# Editing a nanobody against a MoaD/ThiS family protein

The target was a MoaD/ThiS family protein from the Terrabacteria group.

Target sequence: MADVHLPSTLRPLFPDLPRQLELEAGTVEEAIAQLDERWPGLKDRLCEPGPALRRHINVYVDRERAELDAPLSKSSRVDVIAAISGGCQEPSRHVARAPRAR

Starting nanobody, numbered sequentially along the chain: EVQLVESGGGLVQPGRSLTLSCAASGFAINDRTMTWYRQAPGKQRELVAFIERRMIGLADSVKGRFTISRDNAKNSIYLQMNSLRPEDTALYYCAAGPPGSGFTEESAQYWGQGTQVTVSS

In silico complex, binder last:
Amino acid sequence: MADVHLPSTLRPLFPDLPRQLELEAGTVEEAIAQLDERWPGLKDRLCEPGPALRRHINVYVDRERAELDAPLSKSSRVDVIAAISGGCQEPSRHVARAPRAR
Amino acid sequence: EVQLVESGGGLVQPGRSLTLSCAASGFAINDRTMTWYRQAPGKQRELVAFIERRMIGLADSVKGRFTISRDNAKNSIYLQMNSLRPEDTALYYCAAGPPGSGFTEESAQYWGQGTQVTVSS
Repeated sequence: MADVHLPSTLRPLFPDLPRQLELEAGTVEEAIAQLDERWPGLKDRLCEPGPALRRHINVYVDRERAELDAPLSKSSRVDVIAAISGGCQEPSRHVARAPRAR
Repeated sequence: EVQLVESGGGLVQPGRSLTLSCAASGFAINDRTMTWYRQAPGKQRELVAFIERRMIGLADSVKGRFTISRDNAKNSIYLQMNSLRPEDTALYYCAAGPPGSGFTEESAQYWGQGTQVTVSS
């Protein structure tokens, strides 16, 4: 199973969503689709129509920047990171800043 | 009669391992989300792990130390707990969600009575 790490900004919207979980998927897009099946609406928070990642969402597969079609293996690590909007106060000491997606 | 029965708890030294079992009777677990929760005295109940068909989730505090598994033939789930720490001391509960996906603690259909895990020198 791929090891998926999700941004903390999803927890208020999906209270039972773990920050880390394992799932069987062949691509990033398939992983998001499975997450959306379990937590309806999660895909809309990560993707826009097309489909494409939203501009503030960055995905890394094994520490490399990736898109929805990126392949996953059973040992893949997927990090989904939400960029912090500029100028806003940072309330948590545990939140890492990530590069903004276009 | 519908039951979830936890077993395998006990007193262990830090760094040791335990395997918890949760056996279901009166219903099939194979199409449900099955979850381990734990509650220490005076604390809120917290999610430890869940398993469903194609997905496993683990709480951040146990990732890399605990694993969850399912045996449909025995209608049971398991929690393998490695590298146990004193903070893992709690009453561990098994819960079954309704058939299909989408499960919260508030929507849990069946609960076990719990099995005590105590990690102490």

All structures and binding outcomes here were predicted, and none was tested by experiment.

1. After Arg54Gly, the binder showed a predicted loss in affinity relative to the starting design, which remained the incumbent (the best design so far). This CDR2 residue made a backbone-to-backbone hydrogen bond with target Glu24, and glycine kept it. The contacts therefore did not explain the loss, although glycine's flexibility may have made the loop costlier to hold in place.

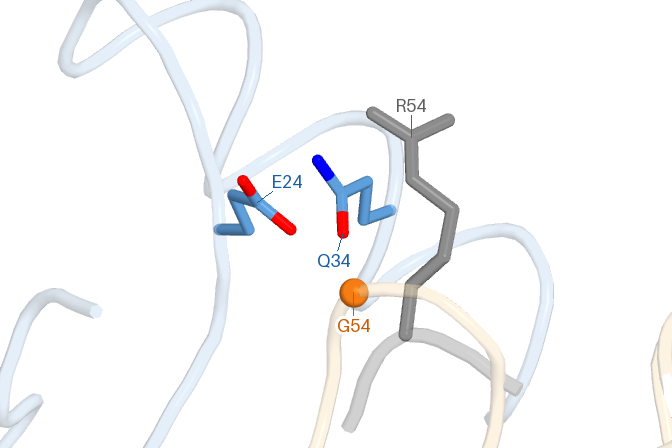
Arg54Gly near target Glu24 and Gln34, with the old side chain in gray, the new residue in orange and target residues in blue. These views use one predicted model apiece and draw its polar contacts as dashes; the text follows the consensus of the predictions, so the two can differ.

2. The predicted outcome of Phe103Asp was a loss of binding. Both residues at this CDR3 position hydrogen-bonded through their backbone to target Arg38. Elsewhere, binder Phe50 traded target Pro18 for Arg38, and binder Asp60 left target Arg19. Replacing an aromatic ring with a small, charged group may have shifted how the nanobody sat.

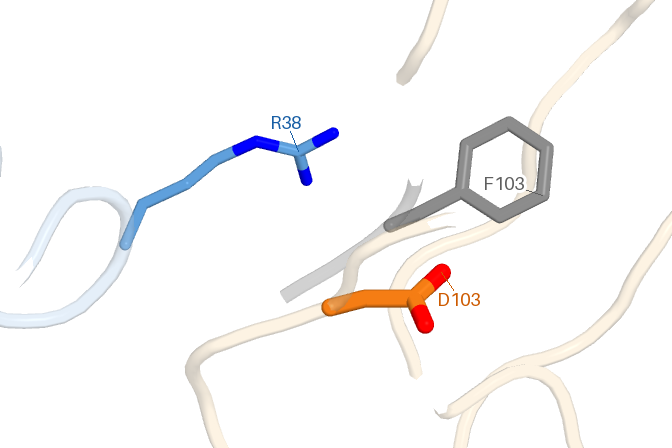
Phe103Asp beside target Arg38.

3. Versus the incumbent, the Phe50Tyr/Glu105Gly variant was predicted to be a far weaker binder. Phe50 in CDR2 had rested against target Pro18 and Trp39, whereas Glu105 in CDR3 had no consistent partner. The variant could not be placed reliably on the target, and this trial alone could not divide the blame between the edits.

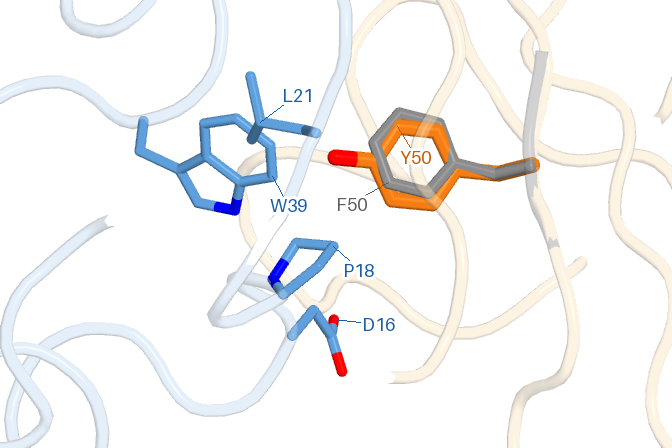
Phe50Tyr, overlaid on the earlier design's pose, with target Asp16, Pro18, Leu21 and Trp39.

4. The expected effect of Met55Ser on affinity was severely detrimental. Met55 in CDR2 had nestled among target Leu21, Leu23, Gln34, Leu35, Arg38 and Trp39, a largely hydrophobic pocket between a strand and a helix. With serine, no dependable binding mode emerged, probably because a short, polar side chain could not fill that space.

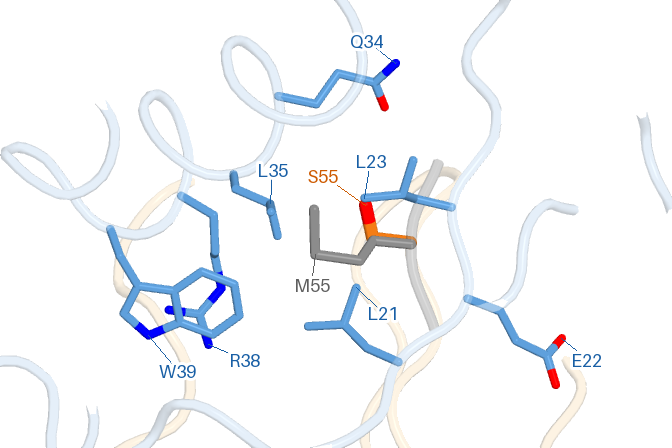
Met55Ser, overlaid on the earlier design's pose, among target Leu21, Leu23, Leu35 and Trp39.

5. After Glu52Asp, the binder showed a computed gain in affinity and became the incumbent. The shorter acid preserved the salt bridge from CDR2 to target Arg38, although binder Phe103 lost its backbone hydrogen bond to that arginine. No new contact accounted for the gain, but aspartate may have held the same charge pair with less flexibility to give up.

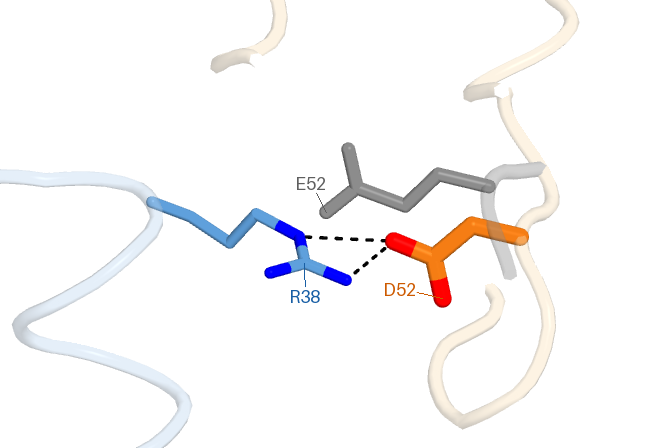
Glu52Asp next to target Arg38.

6. The modelled outcome of Phe50Tyr alone was a large loss of binding. Tyrosine still lay against target Pro18 and Trp39, so the contacts gave no reason. Its added hydroxyl may have been crowded or buried without a partner. The result suggested that this edit could have sufficed for the loss in trial 3.

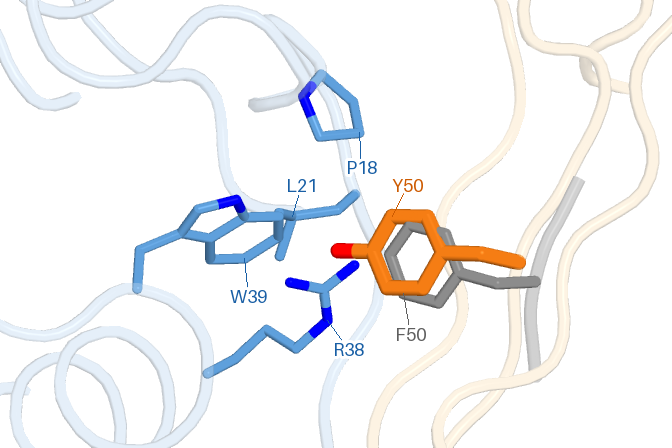
Phe50Tyr with target Pro18, Leu21, Arg38 and Trp39.

7. Compared with the incumbent, Arg54Tyr/Ile56Ser was predicted to be the weaker binder. These CDR2 positions kept their backbone hydrogen bonds to target Glu24 and Glu22, respectively. Tyr54 retained contact with target Gln34 but lost the salt bridge that Arg54 made to target Glu30 in this incumbent. Ser56 gave up isoleucine's contact with target Met1, and binder Met55 lost target Leu21. Backbone pairing alone was apparently not enough, though either edit could have been responsible.

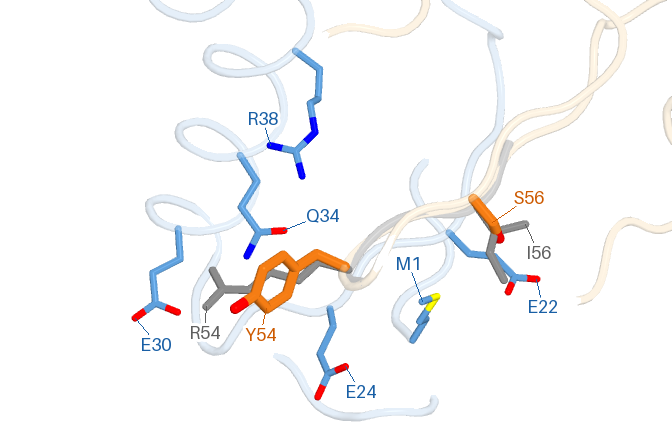
Arg54Tyr/Ile56Ser with target Met1, Glu22, Glu24, Glu30 and Gln34.

8. The effect of Met55Asn on predicted affinity was strongly detrimental. Methionine's seat among the target leucines gave way to a complex with no trustworthy arrangement. Asparagine is larger than serine but still polar, which strengthened the inference that this pocket needed a nonpolar occupant.

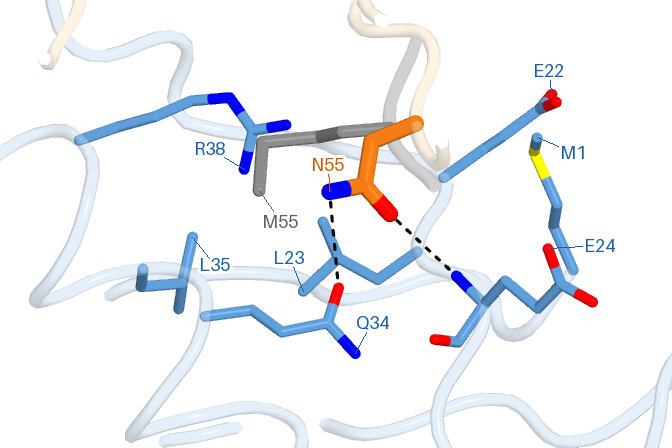
Met55Asn near target Leu23, Gln34, Leu35 and Arg38.

9. After Leu58Tyr/Ser101Gly, modelled affinity fell below the incumbent's. Leu58 in CDR2 had only grazed target Pro18 and Gln20, and tyrosine brushed Pro18 alone. In CDR3, glycine lost serine's faint contact with target Arg38. Such marginal changes explained little, and neither edit was tested separately.

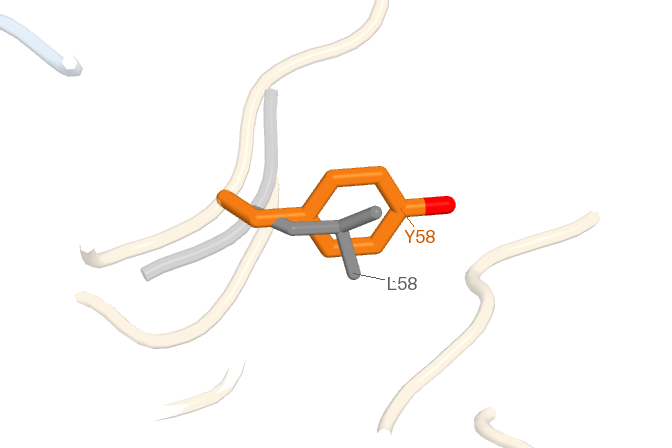
Leu58Tyr, with no target residue close enough to be drawn.

10. The computed outcome of Asp52Pro/Leu58Glu was a large loss of binding. Asp52 had paired with target Arg38 and Leu58 had sat at the fringe of the interface, but the variant's position on the target was uncertain. Proline removed the charge needed for the salt bridge and may have distorted CDR2, although the new glutamate could also have contributed.

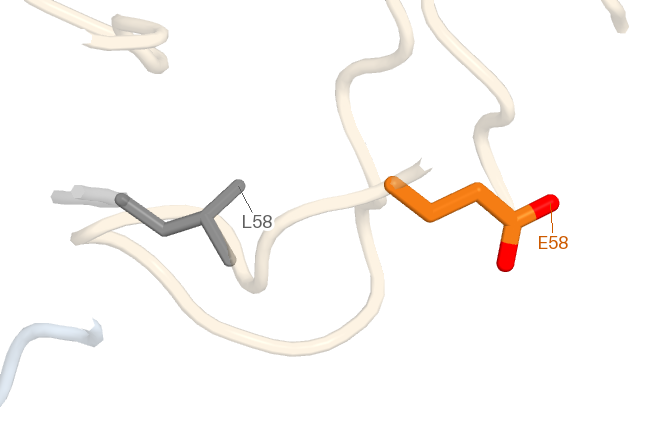
Leu58Glu, overlaid on the earlier design's pose, with no target residue near enough to show.

11. Versus the incumbent, the Gly102Pro variant was predicted to be the stronger binder, and the edit was carried forward. Glycine in CDR3 had only skimmed target Arg38, whereas proline pressed against it. Binder Leu47, in the framework, also reached target Asp16, and binder Phe50 reached target Leu21. The proline ring plausibly added packing surface while steadying the loop.

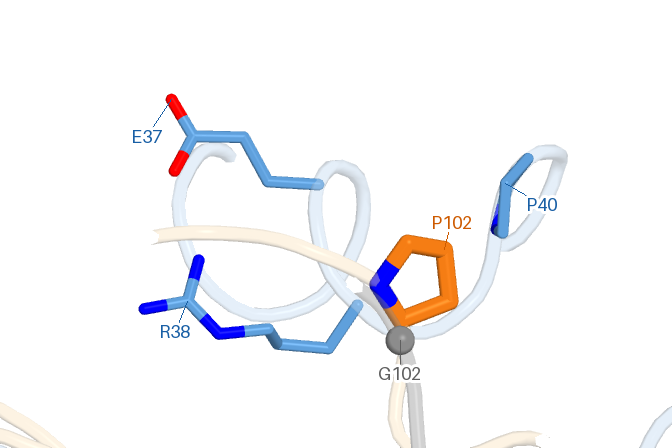
Gly102Pro with target Glu37, Arg38 and Pro40.

12. The expected effect of Leu58Ser/Phe103Tyr on affinity was beneficial, and both edits entered the incumbent. Ser58 stayed as loosely associated with target Pro18 and Gln20 as leucine had been. Phe103 by now lay against target Arg38 and Trp39, and tyrosine kept that packing while adding a backbone-to-backbone hydrogen bond with Arg38. That bond did not involve the new hydroxyl, so it may have reflected a better-seated loop. Neither edit could be credited alone.

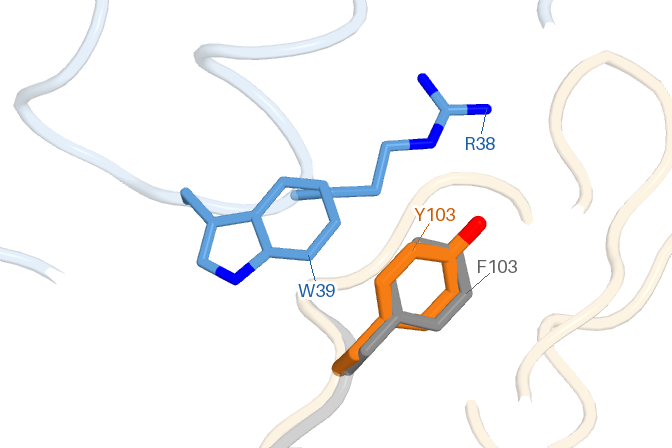
Phe103Tyr beside target Arg38 and Trp39.

13. After Asp52Leu, the binder showed a steep drop in predicted affinity. Leucine touched target Glu37 and Arg38 but could not reproduce the salt bridge to Arg38. Among other shifts, binder Leu47 lost target Asp16 and binder Phe50 lost target Leu21. A new salt bridge from binder Arg53 to target Glu37 apparently did not compensate.

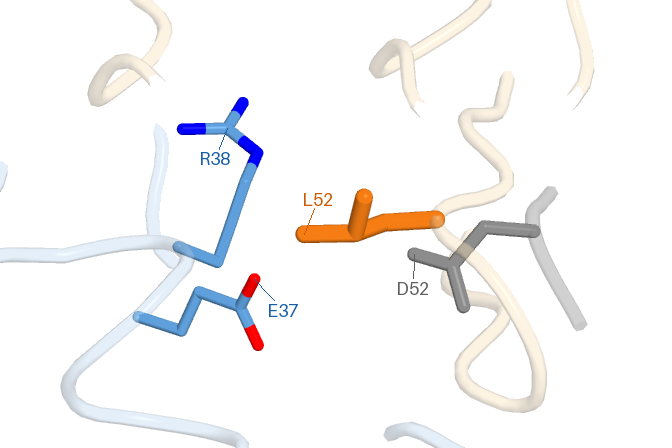
Asp52Leu with target Glu37 and Arg38.

14. The predicted outcome of Gly100Arg was no real change in binding, so the incumbent stayed. Glycine in CDR3 had made only glancing contact with target Glu37 and Arg38. Arginine formed a salt bridge with Glu37 and leaned on Arg38, bringing positive charges close together. Attraction and repulsion may have roughly cancelled.

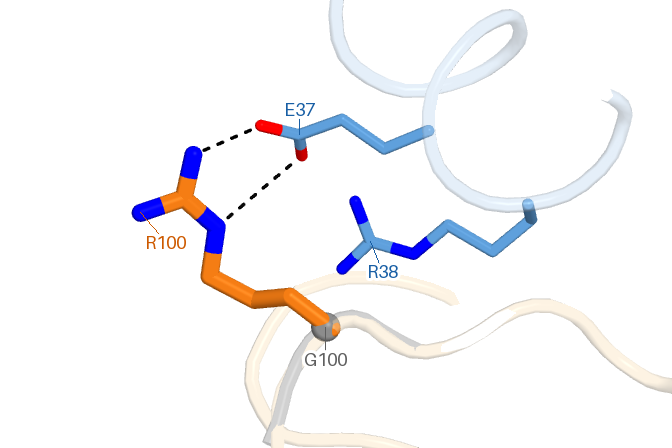
Gly100Arg near target Glu37 and Arg38.

15. Against the incumbent, Met55Ile was modelled as a much weaker binder. Isoleucine kept methionine's contacts with target Leu23, Gln34 and Arg38 but lost Leu21, Leu35 and Trp39. Binder Leu47 and Asp60 also slipped off target Asp16 and Pro18, respectively. Taken with the serine and asparagine results, this suggested that the pocket required methionine's unbranched reach as well as its hydrophobicity.

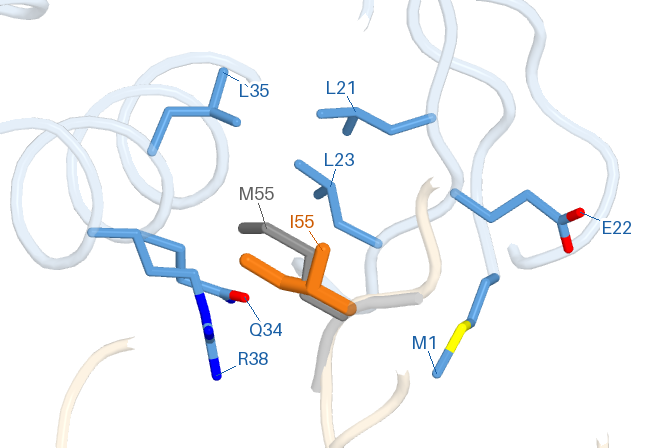
Met55Ile among target Leu21, Leu23, Gln34, Leu35 and Arg38.

16. The computed effect of Asp52Tyr on affinity was highly detrimental. Like leucine, tyrosine exchanged the salt bridge for packing against target Glu37 and Arg38, and binder Arg53 again paired with Glu37. Binder Asp60 also lost its salt bridge to target Arg11. Every variant lacking an acid at position 52 had fared far worse, pointing to charge as the important property.

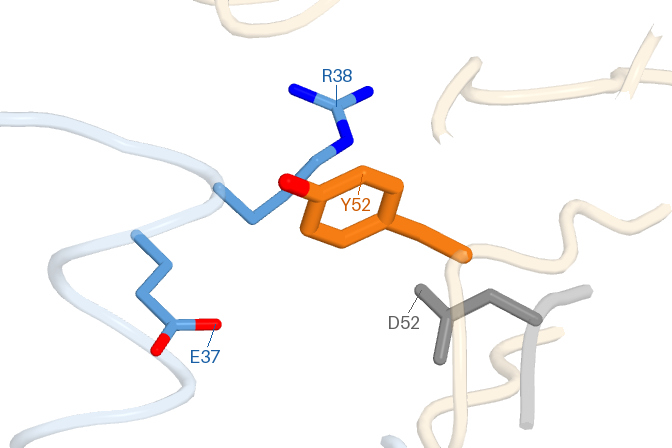
Asp52Tyr beside target Glu37 and Arg38.

17. After Phe50Leu/Pro102Leu, the binder showed a predicted loss in affinity. Leu50 kept target Pro18 and Trp39 but no longer reached Leu21, while Leu102 matched proline's contacts with target Arg38 and Pro40. Binder Tyr103 lost its backbone hydrogen bond with Arg38. A smaller side chain at position 50, a looser CDR3, or both could have been the cause.

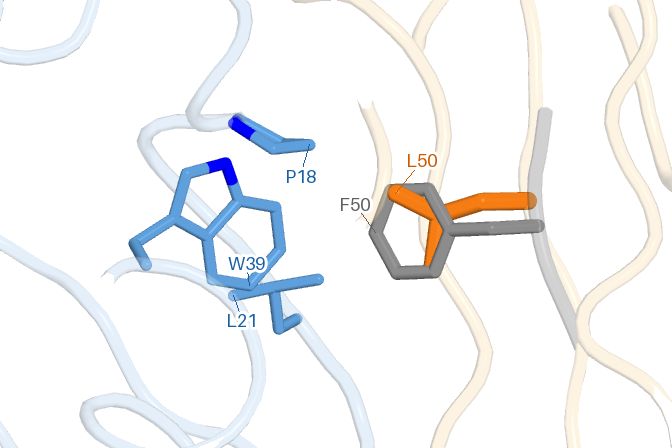
Phe50Leu with target Pro18, Leu21 and Trp39.

The best design overall came from trial 12 and carried Glu52Asp/Leu58Ser/Gly102Pro/Phe103Tyr. It was predicted to bind far better than the starting nanobody, with a confidently modelled interface.

Final sequence: EVQLVESGGGLVQPGRSLTLSCAASGFAINDRTMTWYRQAPGKQRELVAFIDRRMIGSADSVKGRFTISRDNAKNSIYLQMNSLRPEDTALYYCAAGPPGSPYTEESAQYWGQGTQVTVSS

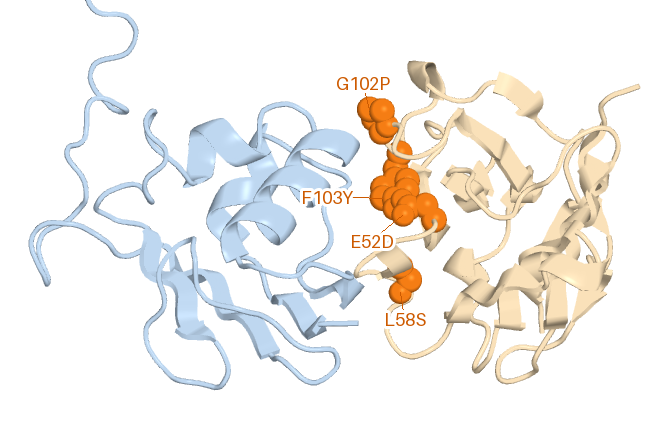
The final complex, with the target in pale blue, the binder in pale orange and side chains that differ from the start as orange spheres.

The predictions favored an interface carried by the binder's CDR2. Position 55 suited a long, flexible, nonpolar methionine in the target's leucine-lined pocket. Position 50 suited phenylalanine against target Pro18, Leu21 and Trp39, and position 52 an acid, preferably aspartate, facing target Arg38. Binder Arg54 and Ile56, whose backbones paired with the target strand, were best left in place. In CDR3, the predictions favored proline at 102 and an aromatic ring at 103, both against target Arg38. Framework residues Leu47, Asp60 and Lys63 added contacts but were never edited.

The predictions weighed against polar or branched replacements at binder position 55, a ring hydroxyl at 50, loss of the charge at 52, glycine at 54 and aspartate at 103. An extra salt bridge from position 100 brought no expected benefit when it also placed a positive charge beside target Arg38.